# Shaping a nanobody against an acylphosphatase

This site on the acylphosphatase from Candidatus Beckwithbacteria mixes charged and greasy groups at close quarters. A helix presents arginine, lysine, tyrosine and methionine, and the neighbouring strands set a tryptophan among polar side chains. A binder has to cover nonpolar surface while giving partners to the charges it takes out of water.

The target, which may be one domain of the protein: MKIIVSGRIQGVGFRYWLKGKFMELGIDGKVWNNDDGTVGVEFSAGSDPSKKLLGMLKQGPPLARVDKVTILKE

The starting design, a 122-residue nanobody (VHH): QVQLQESGGGLVQAGGSLRLSCAVSGSISRFEFMDWYRQAPGKQRELVASLNNGGGTLYADSVKGRFTITRDNAKNTVYLQMNSLKPEDTAVYYCHAEDSRKRPGSRPDEYWGQGTQVTVSS

Computed backbone of the complex, before any changes:
């Protein structure tokens, strides 16, 4: 599953926060900054932990403002 | 090409300590994350500890309070201090690095070491 996150999400500890969620949920995932100010997210789809992670992405860490979560591949 | 080399593994009795080292053939400051993973026989590889470029640390619940990840930028080396070792900590431990973003739209490159065996006897 590949996801693009938009909003005020770079420079607010988003990647560090999400890496922690990957660890907590046992998800093999990656997170990176894009030059357009979005954050890329990729992980294995189709498990109960992945549904929980999608909900967490919509919320983000305390300093982030998540405006949009776009799923590119299911 | 970046190379990662683990050392410091071995046999230790329960309650003992080991320090793992991961020597990097380049500057470790280029990496967003430096990580330790482990894989026990018949189990999936799991993230044990992570250190980001800003000094933030993450630990799996199973090792919190017992393991500490650190770095020495001058030596380009990452360490995993493992205290109060338990038989369930027995695994091959892998050093892992995720590159900083190098150019627009690129996913980070990742690098793995060969692994070092840690065996904790009861």
């Amino acid at each position: 599953m590949k996801i693009i996150v938009s909003g005020r999400i770079q420079g607010v500890g988003f990647r560090y926060w999400l890496k922690g969620k990957f660890m907590e949920l046992g998800i093999d995932g990656k997170v990176w900054n894009n030059d357009d100010g979005t954050v890329g997210v990729e992980f294995s789809a189709g498990s109960d932990p992945s549904k929980k992670l999608l909900g967490m992405l919509k919320q983000g860490p305390p300093l982030a403002r998540v405006d949009k979560v776009t799923i590119l591949k299911e | 090409q970046v190379q990662l080399q683990e050392s410091g593994g071995g046999l230790v009795q329960a309650g003992g300590s080991l320090r793992l080292s991961c020597a990097v053939s380049g500057s470790i400051s280029r990496f967003e994350f430096m990580d330790w993973y482990r894989q026990a026989p018949g189990k999936q590889r799991e993230l044990v500890a992570s250190l980001n470029n800003g000094g933030g640390t993450l630990y799996a619940d199973s090792v919190k309070g017992r393991f500490t990840i650190t770095r020495d930028n001058a030596k380009n080396t990452v360490y995993l201090q493992m205290n109060s070792l338990k038989p369930e900590d027995t695994a091959v431990y892998y050093c892992h690095a995720e590159d900083s973003r190098k150019r627009p739209g690129s996913r980070p490159d990742e690098y793995w070491g060969q692994g070092t065996q840690v065996t904790v006897s009861s």

All structures and binding outcomes here come from computation, and none is measured. Numbering is sequential along each chain and follows no antibody scheme. Every swap is in the binder, and each variant is made from the running best and compared with it.

## CDR3 beside the strands

The first variant carries K102Y in CDR3, and computed binding stays about level. Lys102 has no lasting contact with the target, whereas the tyrosine lies against target Asn33, Asn34 and Asp35. The added contact brings no clear benefit, so the starting design remains the running best.

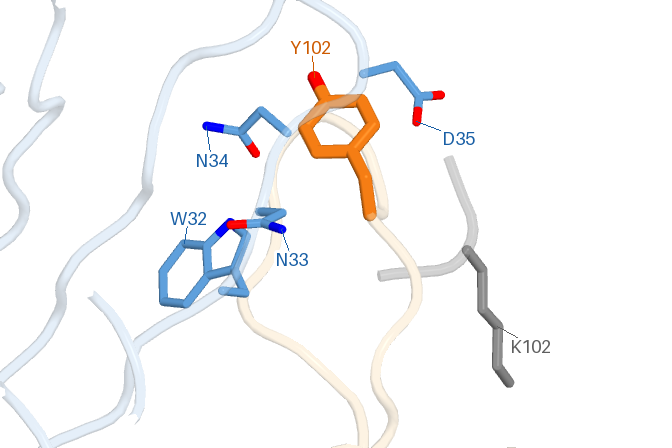
K102Y beside target Trp32, Asn33, Asn34 and Asp35, with the old side chain in gray, the new one in orange and target residues in blue. Only one of the repeated predictions is pictured each time, with dashes for its possible hydrogen bonds; some don't hold up in repeat predictions, and the text doesn't count them.

## CDR1 and CDR2 across the helix

With F33W in CDR1 and R107Y in CDR3, computed binding goes down. Binder Phe33 rests against target Arg15 and Lys19, and binder Arg107 forms a salt bridge with target Glu42. Tyrosine cannot supply that charge, and tryptophan may crowd the helix, but the variant has no reliable modelled pose and neither swap can be singled out.

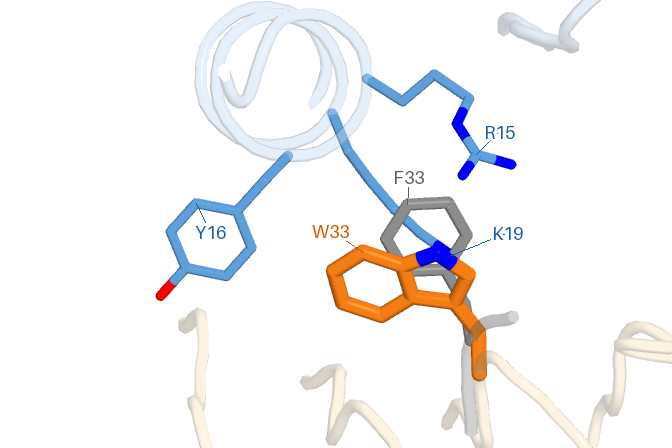
F33W next to target Arg15, Tyr16 and Lys19.

Two CDR2 swaps, S50Y and L58M, together send computed binding far down. Binder Ser50 only grazes target Lys19, while Leu58 fits against target Tyr16, Lys19, Gly20 and Met23. The variant cannot be placed with confidence. A ring may not fit where the serine sits, or flexible methionine may match the helix less well than leucine.

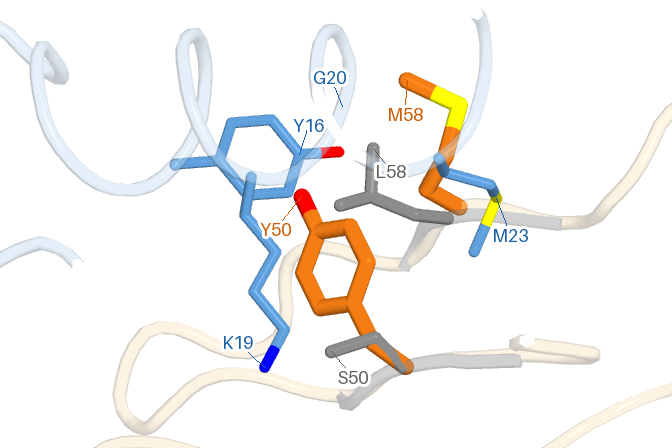
L58M and S50Y with target Tyr16, Lys19, Gly20 and Met23.

Pairing F33W with L58W takes computed binding sharply down. The original side chains both touch target Lys19, so two tryptophans plausibly put too much bulk on one stretch of helix. No dependable pose is available to confirm this.

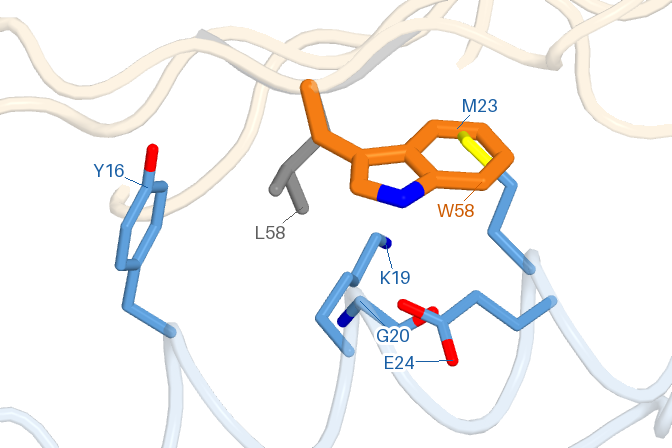
L58W facing target Tyr16, Lys19, Gly20, Met23 and Glu24.

For F33Y alone, computed binding goes down steeply. The swap adds just a hydroxyl to the ring that meets target Arg15 and Lys19, yet the binder's placement becomes uncertain. The ring tip probably lacks either room or a hydrogen-bond partner for an oxygen. The starting design is still the running best.

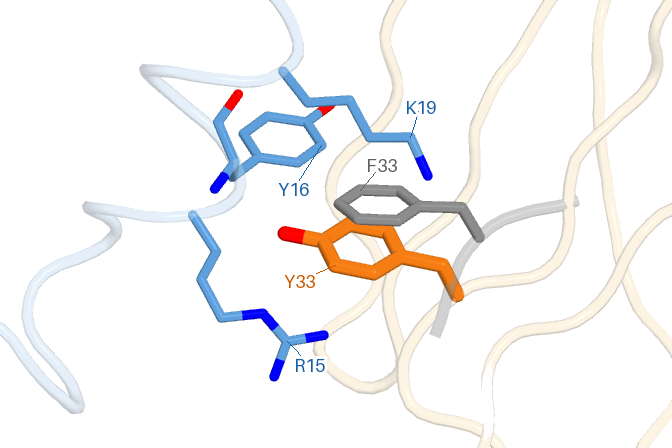
F33Y beside target Arg15, Tyr16 and Lys19.

## From the helix to the strand edge

The next variant combines E32Q in CDR1 with K102Y, and computed binding goes up. Binder Glu32 forms a salt bridge with target Arg15. Glutamine keeps a hydrogen bond to that arginine and adds one to the backbone of target Val31, which suits an amide able to donate as well as accept. Tyr102 lies along target Asn33, Asn34 and Asp35, now hydrogen bonding to the backbone of Asn33 and Asp35 and to the Asp35 side chain. Binder Arg107 loses its packing against target Glu42.

Since K102Y alone makes little difference, the gain appears to need Gln32, either by itself or with the tyrosine. Both swaps enter the running best.

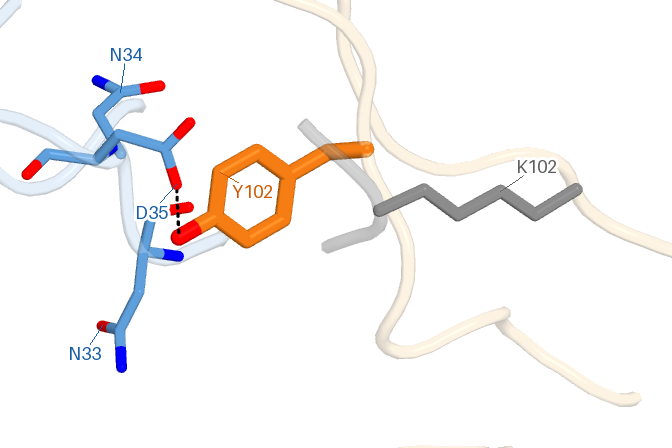
K102Y alongside target Asn33, Asn34 and Asp35.

When L58Y comes with Y102L, computed binding goes a long way down. One swap puts a large ring against the helix, and the other removes the ring and hydroxyl beside target Asn33 to Asp35. Either could be costly, and the pose is too uncertain to tell.

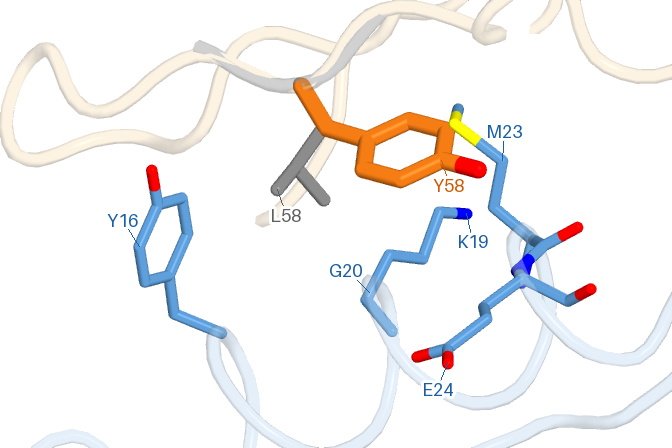
L58Y near target Tyr16, Lys19, Gly20, Met23 and Glu24.

## Around target Arg15 and Tyr16

F33S together with L58I drives computed binding far down. Serine gives up the ring that covers target Arg15 and Lys19, while isoleucine keeps leucine's size but branches closer to the backbone. Lost packing is a reasonable guess, though there is no trustworthy pose and the two effects cannot be separated.

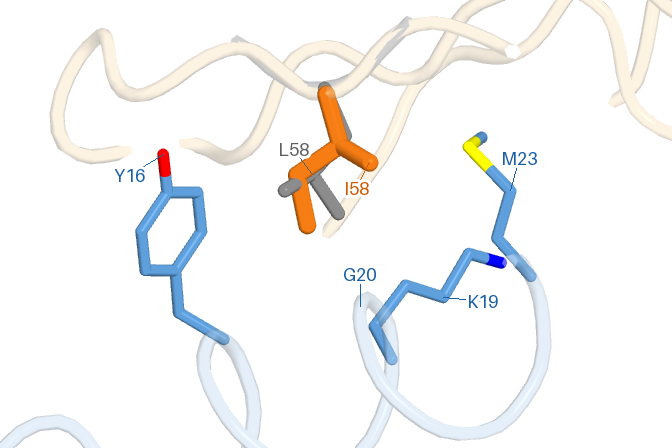
L58I with target Tyr16, Lys19, Gly20 and Met23.

With the single CDR2 swap N52F, computed binding goes up by a large margin. Asn52 hardly reaches target Tyr16, whereas phenylalanine packs against both Tyr16 and Arg15. An aromatic ring suits a tyrosine neighbour and the long, flat-ended side chain of arginine, which probably explains the gain. Binder Tyr102 stops packing against target Asn33. Phe52 joins the running best.

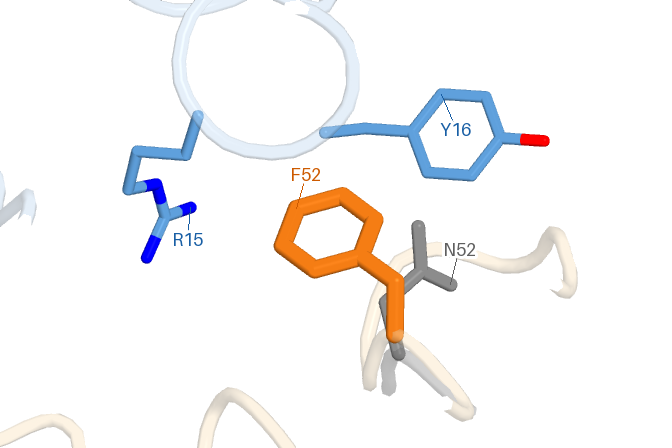
N52F next to target Arg15 and Tyr16.

F52D at the same position brings computed binding sharply down. Aspartate still touches target Tyr16 but loses Arg15, forming no salt bridge despite its opposite charge. This spot seems to reward a broad nonpolar face more than a negative charge, and Phe52 stays.

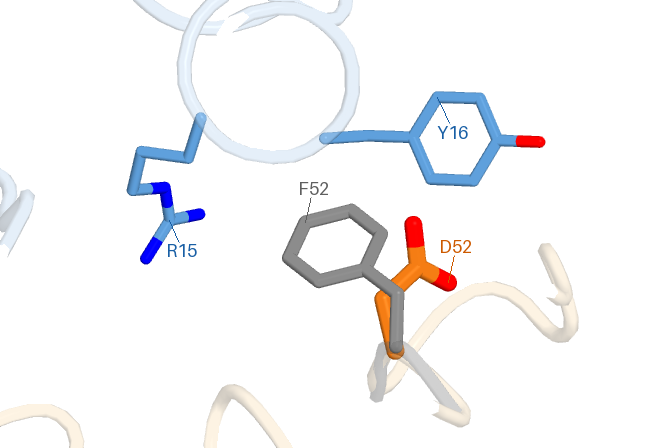
F52D next to target Arg15 and Tyr16.

## The helix face and the CDR3 contacts

In a variant with L58Y and Y102S, computed binding goes down. Tyr58 keeps contact with target Tyr16, Lys19 and Gly20 and gains a hydrogen bond to the Tyr16 backbone, but no longer packs against Met23. Ser102 gives up target Asn34 and Asp35 and merely brushes Trp32. The new hydrogen bond apparently fails to offset the packing lost at one or both positions.

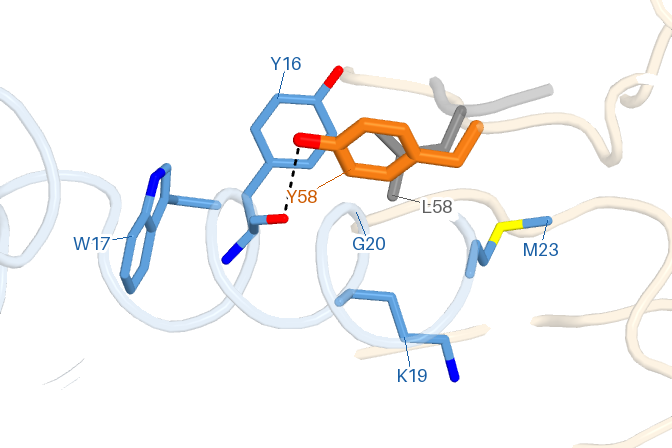
L58Y among target Tyr16, Trp17, Lys19, Gly20 and Met23.

Combining L58W with E110W in CDR3 sends computed binding steeply down. Binder Glu110 forms a salt bridge with target Lys30, which tryptophan cannot do, and position 58 gains considerable bulk. Without a reliable pose, both remain possible causes.

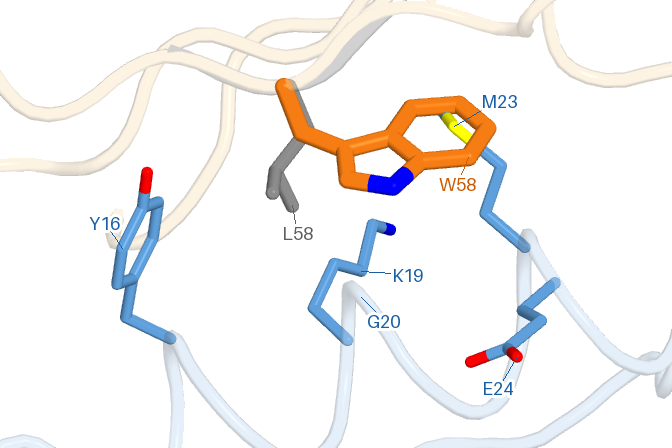
L58W beside target Tyr16, Lys19, Gly20, Met23 and Glu24.

## The rim near target Asn34

R30S in CDR1 and P104S in CDR3 come together, and computed binding goes up. Binder position 30 has no persistent target contact before or after. Pro104 has none either, and Ser104 only skims target Asn34 and Asp35.

The clearer changes lie nearby: binder Tyr102 regains its packing against target Asn33, and binder Ser106 gains a backbone hydrogen bond with target Trp32. Removing proline may let CDR3 settle along the strand, though a contribution from R30S cannot be excluded. Both serines are carried forward.

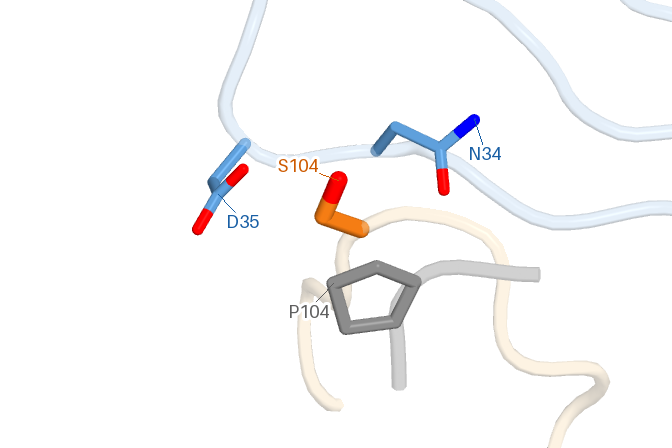
P104S near target Asn34 and Asp35.

With F52W and S104H, computed binding moves down. Trp52 meets target Arg15 and Tyr16 just as phenylalanine does, and His104 trades a faint contact with target Asn34 and Asp35 for a faint one with Asp36. These contacts do not explain the decline.

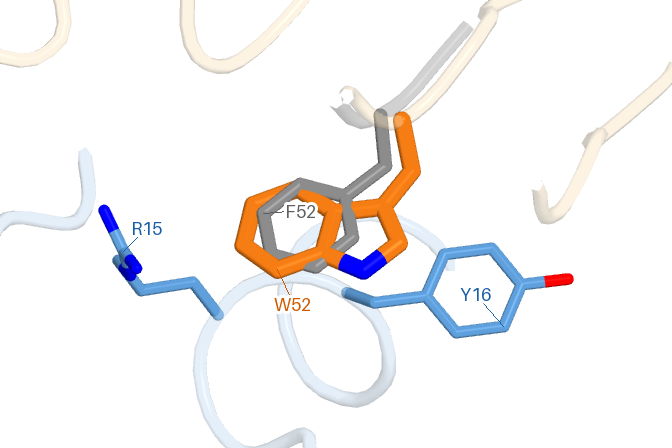
F52W beside target Arg15 and Tyr16.

## Over target Gly20 and Trp32

L58G on its own takes computed binding far down. Of leucine's contacts with target Tyr16, Lys19, Gly20 and Met23, only a light touch on Met23 remains. Binder Phe52 shifts from target Arg15 to Lys19, and the backbone hydrogen bond with target Tyr16 passes from binder Thr57 to Asn53. Binder Phe33 also picks up target Val31. The rearrangement suggests that leucine both covers the helix and holds CDR2 in register.

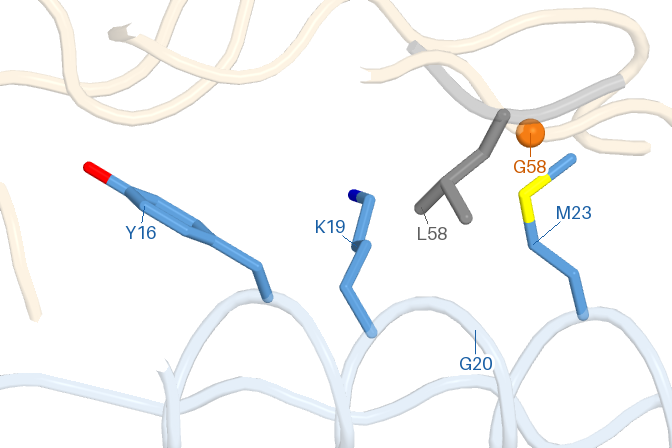
L58G facing target Tyr16, Lys19, Gly20 and Met23.

After P108Y in CDR3, computed binding goes down heavily. Tyrosine touches target Lys30 and Trp32, as proline does in the running best, but its neighbours lose ground. Binder Tyr102 no longer packs against target Asn34, and target Trp32 loses both the Ser106 hydrogen bond and the Arg107 packing. Proline's compact, rigid ring probably supports the loop shape those contacts need, and it is retained.

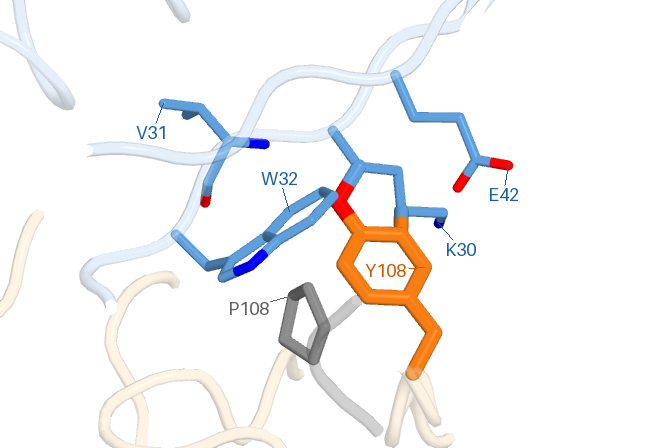
P108Y with target Lys30, Val31, Trp32 and Glu42.

## The whole interface

The best design overall carries R30S, E32Q, N52F, K102Y and P104S. Its computed binding is far above that of the start, and its interface is predicted with confidence.

Its sequence: QVQLQESGGGLVQAGGSLRLSCAVSGSISSFQFMDWYRQAPGKQRELVASLFNGGGTLYADSVKGRFTITRDNAKNTVYLQMNSLKPEDTAVYYCHAEDSRYRSGSRPDEYWGQGTQVTVSS

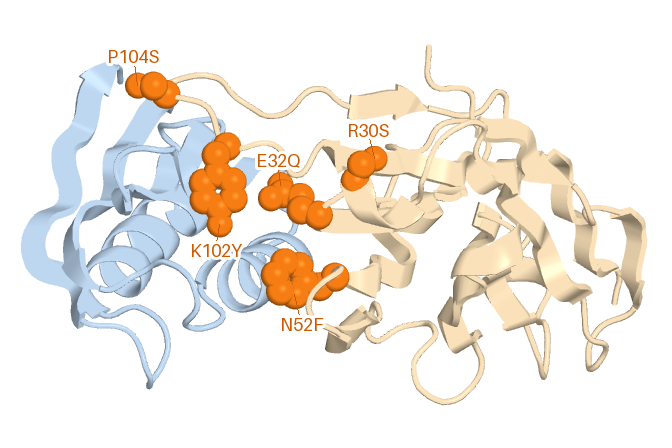
The final complex, with the target in pale blue, the binder in pale orange and the side chains that differ from the start as orange spheres.

On the target helix, the predictions favor closely fitted nonpolar side chains: binder Phe52 against Arg15 and Tyr16, Phe33 against those two and Lys19, and Leu58 across Tyr16, Lys19, Gly20 and Met23. Single swaps support each of these choices. Beside them, binder Gln32 offers an amide that links target Arg15 to the Val31 backbone.

Along the strands, the predictions favor a CDR3 with Tyr102 over target Asn33 to Asp35, backbone hydrogen bonds from Gly105 and Ser106 to target Asn34 and Trp32, and Pro108 against target Lys30 and Trp32. The favored design also keeps its charge pairs: binder Asp35 and Glu98 with target Lys19, binder Glu98 and Glu110 with target Lys30, and binder Arg107 with target Glu42. No single swap tests those pairs.

The predictions argue against tyrosine at binder positions 33 and 108, a small polar residue at 52, and glycine at 58. Every variant that replaces Phe33 or Leu58 has lower computed binding, though most carry a second swap. Overall, they favor adding a ring where the helix is scarcely covered, at position 52, and leaving the already fitted side chains as they are.